Biochemist: The target is the UPF0145 protein TT_C1581 from Thermus thermophilus: MGVMEILVSTLEAVPGYRVAQVLGVVKGSTVRSKHLGKDLLAGLRTLVGGELPEYTEMLQEAREVAEARMLEEARRLGAHAVLGVRYATASVMQGAAEILVYGTAVRLEPARER

The starting antibody Fv, numbered sequentially along each chain, is: VH: QVQLVQSGAEVKKPGSSVKVSCKASGYTFRTYYIHWVRQAPGQGLEWMGEILPLRDTTDYNQRFKGRVTITADESTSTAYMELSSLRSEDTAVYYCARSDYSNDESFDIWGQGTLVTVSS VL: DIVMTQTPLSLSVTPGQPASISCRSSQSLLDSDGDNDLHWYLQKPGQSPQLLIYEASNRYSGVPDRFSGSGSGTDFTLKISRVEAEDVGVYYCMQGLEDTPTFGQGTKLEIK

Predicted structure:
């Protein structure tokens, strides 16, 4: 196996493959957004008809960090895929927001044939 | 385990540039900030800037006003700091340090430092 | 930029005695979460700095419990309950509230 990209899917199965081993739940989270939450609230109070691009970029960055952390866990476990992936966001106190991503790390094998 | 290893000492002439490397190991390079901090002889610490390798997101101390450029190479887990238009007052030990994305202002692991001497 | 002022700049302590270092900021370091973005580092002779305390009062992993941080707003204190020989070096406070982190000028701790 060369460079291994771990498959990430919200589905519970991968066509052509079967789950050979369930390695466990993996997750990534970050609370980057202490200033993001405050800035978001301030921006919403002054927003007129539009998206605030700088907040969008910050949220995208936080999601990417959370995803990368989940994938690191999966890689350490030797996963081929993370299935049933879910994203959750929560407003924690005082404008901070948590980004959480989780799923089931698995090893896959080709579906058996004669 | 987790460590930052910097390139060796350098002697430079005024007006030239220096590029210091900082190689990370033992952790997921792309999701931690790398900061650069310098210390002139007998002086305190001065923050120069930072990078988040995942998105090449940089931020710089305005005191350096475009003389500093921070980059990262994910394939080698190495960050770089380049300081241009060197002056004698840029003689210092240059450190790299990391911080967790969620605690981006606490520097938990530091490199060994790189002495840069600018002499005429 | 936020100015960080440390006192004293030099401290000579008998082994086993307590030590206390003060750090004052030019403006409040209390963020919107109620956390203080104030951190303490030790630079031992010939070494790079190492993190001791983050967010005013939290000991970093592996830091002995004789080190403690306290304070809020603009006034912060690092205490060493019983100074040991390996505690010699220069102590720095740093603020992380503003876009540009800034350090105090340092407090040199020596054993007498």
């Amino acid at each position: 196996m060369g460079v291994m990209e771990i498959l990430v899917s919200t589905l519970e199965a991968v066509p052509g493959y079967r789950v050979a081993q369930v390695l466990g739940v993996v997750k990534g989270s970050t609370v980057r957004s202490k200033h993001l939450g405050k800035d978001l609230l301030a921006g919403l109070r002054t927003l007129v008809g539009g998206e605030l691009p700088e907040y969008t970029e910050m949220l995208q960055e936080a999601r990417e960090v959370a995803e990368a952390r989940m994938l690191e866990e999966a890689r350490r476990l030797g996963a081929h895929a993370v299935l049933g992936v879910r994203y959750a966001t929560a407003s924690v106190m005082q404008g901070a927001a948590e980004i959480l991503v989780y799923g089931t790390a698995v090893r896959l094998e080709p579906a058996r044939e004669r | 385990q987790v460590q930052l290893v910097q390139s060796g000492a350098e002697v430079k002439k005024p007006g030239s540039s220096v590029k210091v490397s900082c190689k990370a190991s033992g952790y997921t390079f792309r999701t931690y900030y790398i900061h650069w901090v310098r210390q002139a002889p007998g002086q305190g610490l001065e923050w120069m800037g930072e990078i988040l390798p995942l998105r090449d997101t940089t931020d710089y101390n305005q005191r350096f006003k475009g003389r500093v450029t921070i980059t990262a190479d994910e394939s080698t887990s190495t960050a770089y700091m380049e300081l241009s238009s060197l002056r004698s007052e840029d003689t210092a030990v240059y450190y790299c340090a990391r911080s967790d994305y969620s605690n981006d202002e606490s520097f938990d692991i530091w490199g060994q430092g790189t002495l840069v001497t600018v002499s005429s | 930029d936020i100015v960080m002022t440390q006192t004293p700049l030099s401290l000579s302590v008998t082994p086993g005695q307590p030590a206390s270092i003060s750090c004052r900021s030019s403006q409040s370091l209390l963020d919107s979460d109620g956390d203080n973005d104030l951190h303490w580092y030790l630079q031992k002779p010939g070494q790079s700095p190492q993190l001791l305390i983050y967010e005013a009062s939290n000991r970093y992993s592996g830091v002995p419990d004789r080190f403690s941080g306290s304070g809020s707003g603009t006034d912060f204190t690092l205490k060493i309950s019983r100074v040991e020989a390996e505690d010699v070096g220069v102590y720095y406070c740093m603020q992380g509230l503003e876009d540009t982190p800034t350090f105090g000028q340092g407090t040199k701790l020596e054993i007498k």

Where does it sit?

Structural biologist: Every structure and binding outcome here is a computational estimate, and none has been measured. The heavy chain covers a target helix, packing around V65 and making polar contacts with E61, E64, R69 and E72. It also reaches target T30 on a nearby strand.

Biochemist: Heavy T28 in CDR-H1 hydrogen-bonds to target E72, and heavy L54 in CDR-H2 rests against E64 and V65. Is binding gained or reduced with heavy T28->I/L54->I?

Structural biologist: Neither; predicted binding is about unchanged, so the starting design remains our baseline. Heavy I28 trades the hydrogen bond for packing, and I54 keeps leucine's partners, suggesting a similar fit.

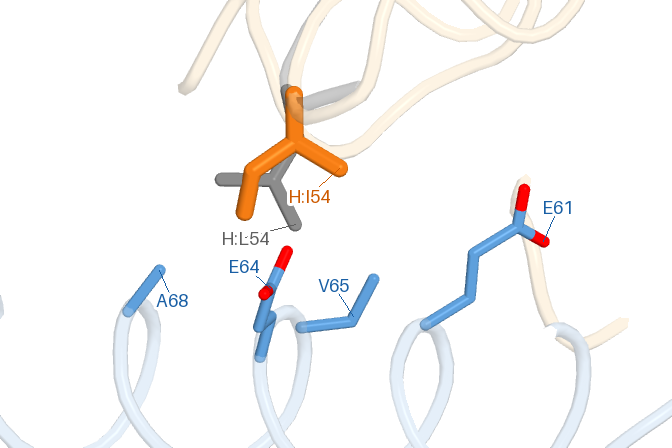
Heavy L54->I beside target E61, E64, V65 and A68, with the old side chain gray, the new one orange and target residues blue. Here and below, any dashes link polar atoms that lie close in one sampled model; the description keeps to bonds found in a majority of the models.

Biochemist: Heavy L52 in CDR-H2 touches target E61. Heavy Y101 in CDR-H3 hydrogen-bonds to that glutamate and contacts T30, A62 and V65. Does heavy L52->W/Y101->N push affinity up or down?

Structural biologist: Down, in the prediction, so neither is kept. No reliable binding arrangement emerges, leaving no contacts to explain the loss or single out either mutation.

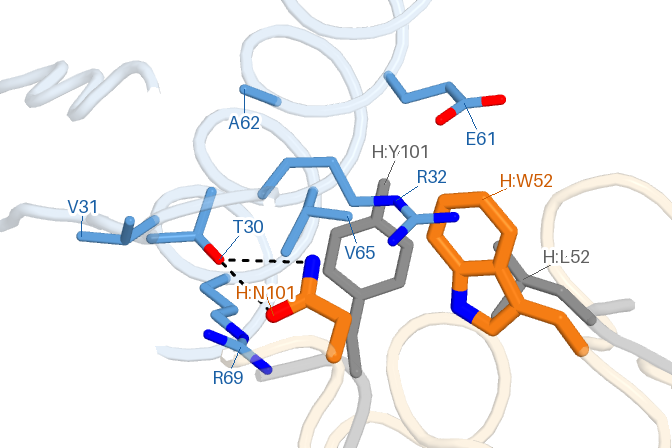
Heavy L52->W/Y101->N with target T30, R32, E61, A62 and V65.

Biochemist: Heavy T28 has its bond to target E72, while light D37 in CDR-L1 has no consistent partner. Does the heavy T28->L/light D37->Y mutant bind more tightly than the baseline?

Structural biologist: Yes, it is predicted to, and it becomes the baseline. Heavy L28 lies against target A68, R69 and E72, while light Y37 packs against and hydrogen-bonds to target R32. Both larger side chains plausibly cover more surface, but their contributions can't be separated.

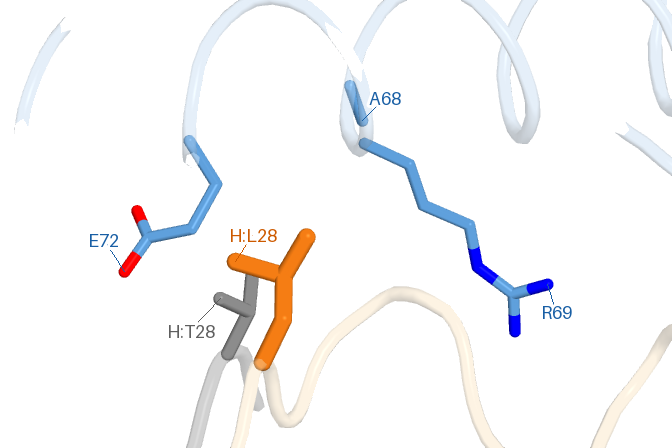
Heavy T28->L with target A68, R69 and E72.

Biochemist: Heavy Y101 now touches target T30, S33, E61, A62 and V65. With heavy Y101->N alone, would you call the binder stronger or weaker?

Structural biologist: Neither; it is computed to be comparable, and we keep tyrosine. The antibody shifts, with heavy N101 hydrogen-bonding to target T30 and, backbone to backbone, S33. Heavy Y33 picks up target E61. These bonds may compensate for the missing ring.

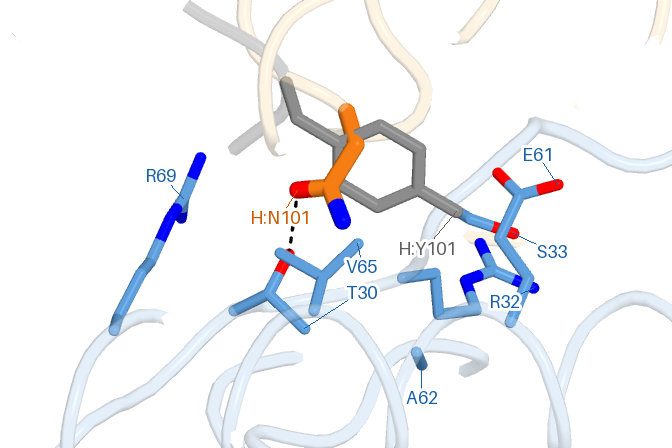
Heavy Y101->N with target T30, S33, E61, A62 and V65.

Biochemist: Heavy S102 in CDR-H3 only grazes target R69 and the strand from S29 to R32. Is binding gained or reduced with heavy S102->A?

Structural biologist: Reduced, by prediction, so serine stays. Alanine contacts target V31, but light D33 and Y37 lose their polar bonds to target R32. Removing the hydroxyl may unsettle this polar neighborhood.

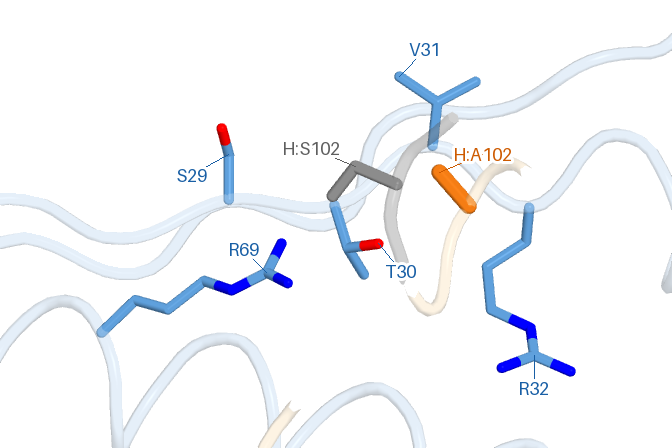
Heavy S102->A with target S29 through R32 and R69.

Biochemist: Light D33 in CDR-L1 forms a salt bridge with target R32, which heavy S102 brushes. In your view, does heavy S102->A/light D33->Y move affinity up or down?

Structural biologist: Modelled affinity goes down, and the baseline stands. Light Y33 reaches target K34, H35, K38, Q94 and G95, but the antibody shifts and heavy T31 loses its hydrogen bonds to target R69. Since the alanine is unfavorable alone, tyrosine need not be at fault.

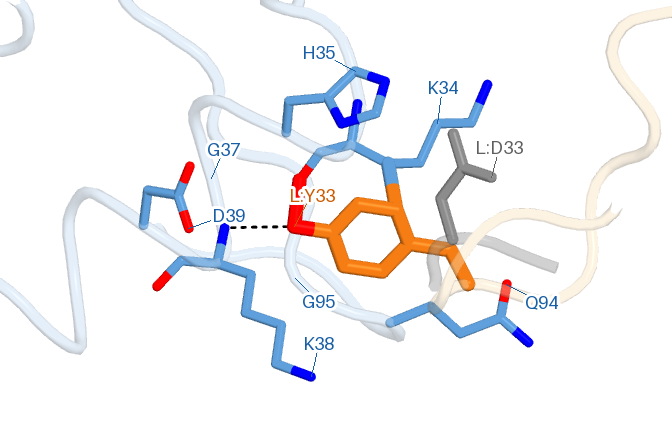
Light D33->Y near target K34, H35, K38, Q94 and G95, with the old binder laid onto the new pose.

Biochemist: Starting from that same loosely engaged serine, does the heavy S102->D mutant bind the target more tightly?

Structural biologist: Yes, tighter binding is predicted, and this becomes the baseline. Heavy D102 sits against target T30 and V31, hydrogen-bonds to the V31 backbone and forms a salt bridge with R69. Heavy T31 lets go of that arginine, but a carboxylate linking strand and helix apparently outweighs the loss.

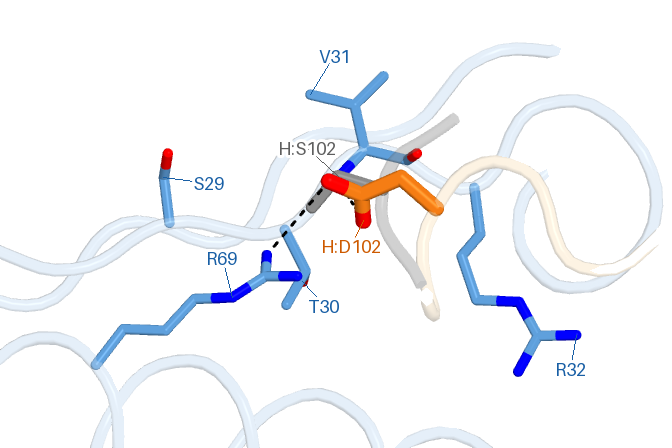
Heavy S102->D with target T30, V31, R32 and R69.

Biochemist: Light D31 in CDR-L1 pairs with the charge of target K38. Would light D31->Y make a stronger or weaker binder?

Structural biologist: Neither; expected binding is comparable, so aspartate stays. The tyrosine lies against target G37 and K38 and hydrogen-bonds to their backbones, perhaps an even trade for the salt bridge.

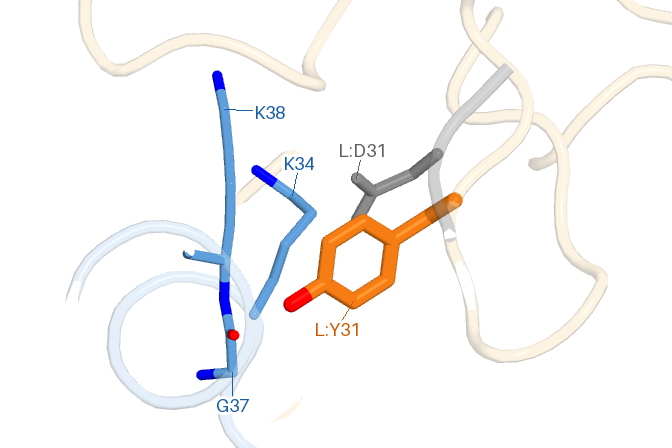
Light D31->Y with target K34, G37 and K38.

Biochemist: Heavy R30 in CDR-H1 just brushes target A68. Is binding gained or reduced with heavy R30->L?

Structural biologist: Neither; the prediction is essentially unchanged, and the baseline holds. Leucine finds no lasting partner, and the arginine probably has little direct contribution to lose.

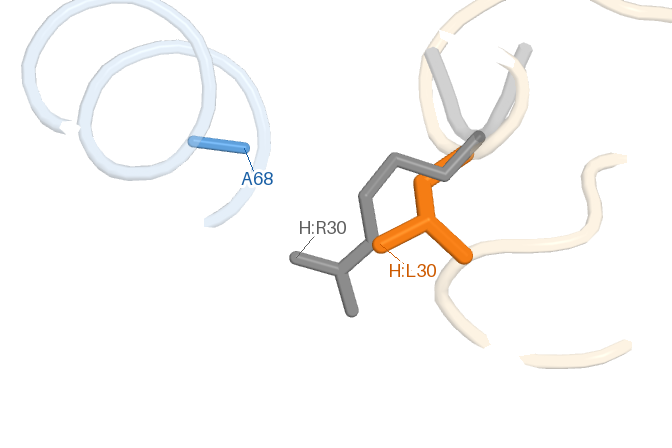
Heavy R30->L with target A68.

Biochemist: In this baseline, light D33 only skims target K34 and Q94. Do you expect light D33->H to push affinity up or down?

Structural biologist: Neither direction, as modelled, so it isn't adopted. Histidine contacts target K34, K38, Q94 and G95, with hydrogen bonds to the K34 and Q94 backbones. Why these additions bring no benefit isn't clear from the contacts.

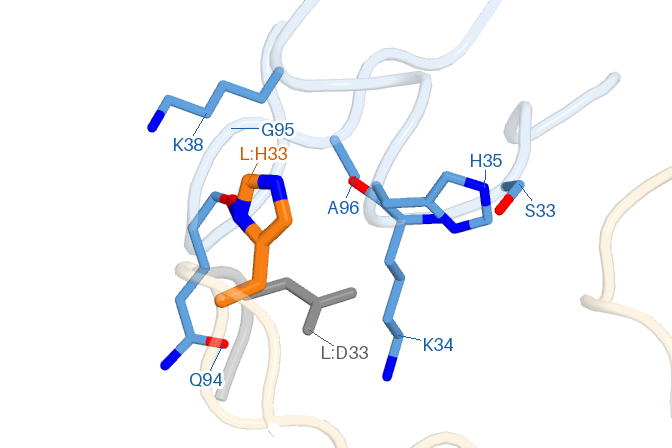
Light D33->H with target K34, K38, Q94 and G95.

Biochemist: Heavy D102 links the target's V31 backbone and R69, and light D31 pairs with target K38. Does heavy D102->L/light D31->Y bind more tightly than the baseline?

Structural biologist: No; computed binding is weaker, and both aspartates stay. Heavy L102 still touches target T30 and V31 but loses the hydrogen bond and salt bridge. Light Y31 bonds to the backbones of target K34, K38 and G95. Because that tyrosine alone makes little difference, losing the heavy-chain carboxylate is the likelier cause.

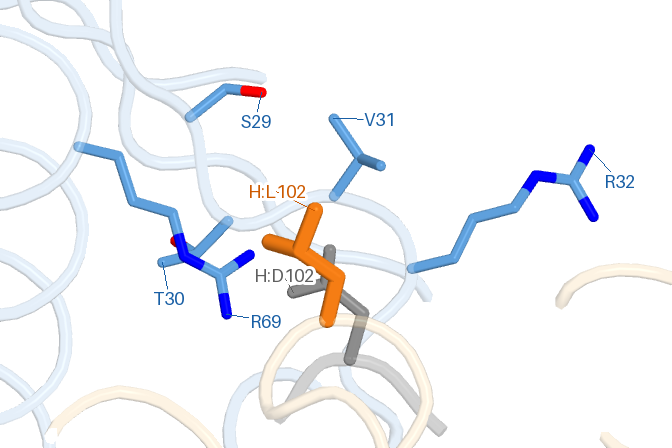
Heavy D102->L with target T30, V31, R32 and R69.

Biochemist: Take heavy R30, with its glancing contact to target A68. Would you call heavy R30->F a stronger or weaker binder?

Structural biologist: Weaker, according to the prediction, so arginine remains. The ring settles against target A68, while heavy R55 stops packing against target E64 and forms a salt bridge with E61. Since leucine is tolerated here, aromatic bulk seems a likelier problem than lost charge.

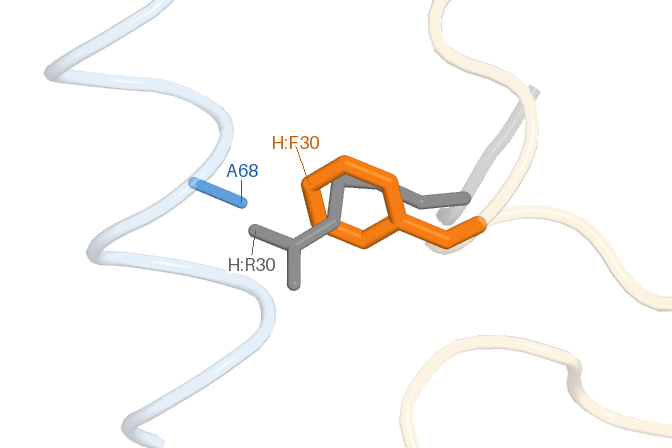
Heavy R30->F with target A68.

Biochemist: Heavy Y101 nestles against target T30, A62 and V65 and hydrogen-bonds to E61. Light L97 in CDR-L3 hardly reaches target K34. Is binding gained or reduced with heavy Y101->F/light L97->Q?

Structural biologist: Probably reduced, though the prediction is uncertain; neither is kept. Heavy F101 preserves the packing without the hydrogen bond, and light Q97 merely grazes target K38. Asparagine at heavy 101 finds replacement hydrogen bonds that phenylalanine's ring cannot, which may matter, but the light mutation could also contribute.

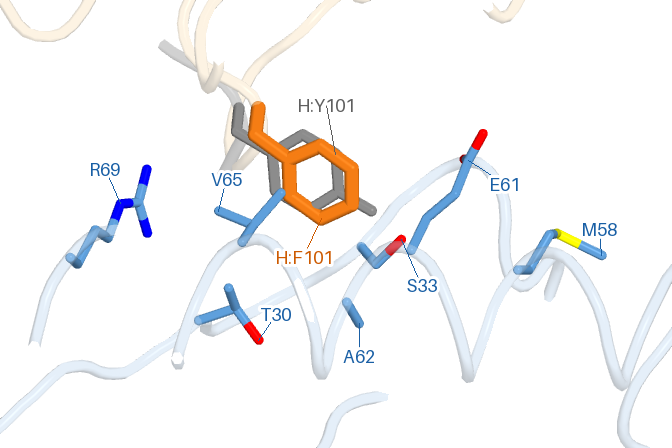
Heavy Y101->F with target T30, E61, A62 and V65.

Biochemist: Heavy E105 in CDR-H3 makes only marginal contact with target K34. Does heavy E105->D send affinity up or down?

Structural biologist: Slightly up, as predicted, making this the baseline. Heavy D105 forms a salt bridge with target K34, as does neighboring heavy D104. The shorter side chain may place the same charge better around the lysine.

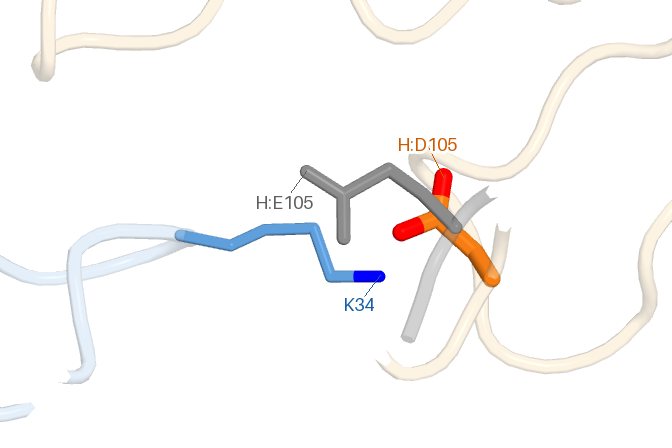
Heavy E105->D with target K34.

Biochemist: Light Y37 now leans on target K34 and hydrogen-bonds to its backbone. Does the reversion, light Y37->D, bind more tightly than the baseline?

Structural biologist: No; predicted binding is slightly weaker, so tyrosine stays. Aspartate scarcely reaches target H35, and heavy D104 and D105 lose their salt bridges to target K34. The ring may help hold that lysine in position.

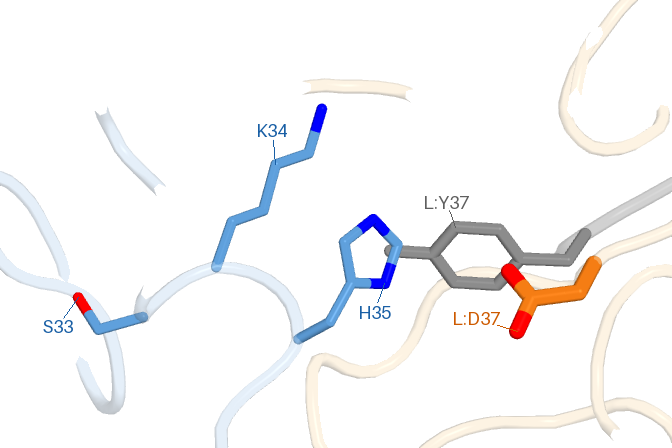
Light Y37->D with target S33, K34 and H35.

Biochemist: Which design comes out best overall?

Structural biologist: The one carrying heavy T28->L/S102->D/E105->D and light Y37->D. It is predicted to bind far better than the starting antibody, with moderate confidence in the modelled interface. Its sequence is: VH: QVQLVQSGAEVKKPGSSVKVSCKASGYLFRTYYIHWVRQAPGQGLEWMGEILPLRDTTDYNQRFKGRVTITADESTSTAYMELSSLRSEDTAVYYCARSDYDNDDSFDIWGQGTLVTVSS VL: DIVMTQTPLSLSVTPGQPASISCRSSQSLLDSDGDNYLHWYLQKPGQSPQLLIYEASNRYSGVPDRFSGSGSGTDFTLKISRVEAEDVGVYYCMQGLEDTPTFGQGTKLEIK

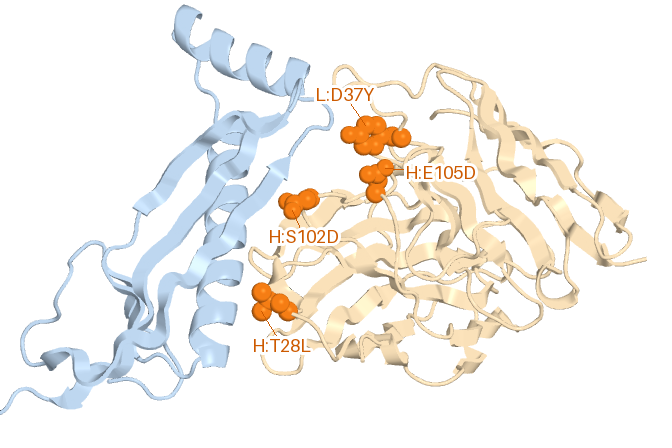
The whole final complex, with the target pale blue, the binder pale orange and side chains that differ from the start as orange spheres.

Biochemist: So what does this target want from a binder?

Structural biologist: The predictions favor nonpolar packing along the helix, bordered by polar partners. Heavy L28 covers target A68 and E72, though its benefit is never isolated, and heavy T31, L54 and Y101 surround target V65. Heavy R55 pairs with target E57 and E64, while heavy T57 and Y101 hydrogen-bond to target E61.

For the target's basic residues, they favor short acidic side chains in CDR-H3. The clearest case is heavy D102, which bonds to the target's V31 backbone and joins heavy D100 at target R69. Heavy D104 and D105 engage target K34, with light Y37 packed against it.

They argue against alanine or leucine at heavy 102, phenylalanine at heavy 30 and, more tentatively, a side chain unable to hydrogen-bond at heavy 101. Larger residues at light 31 and 33 add contacts without a predicted gain, so the models seem to favor well-placed charge over simply touching more of the target.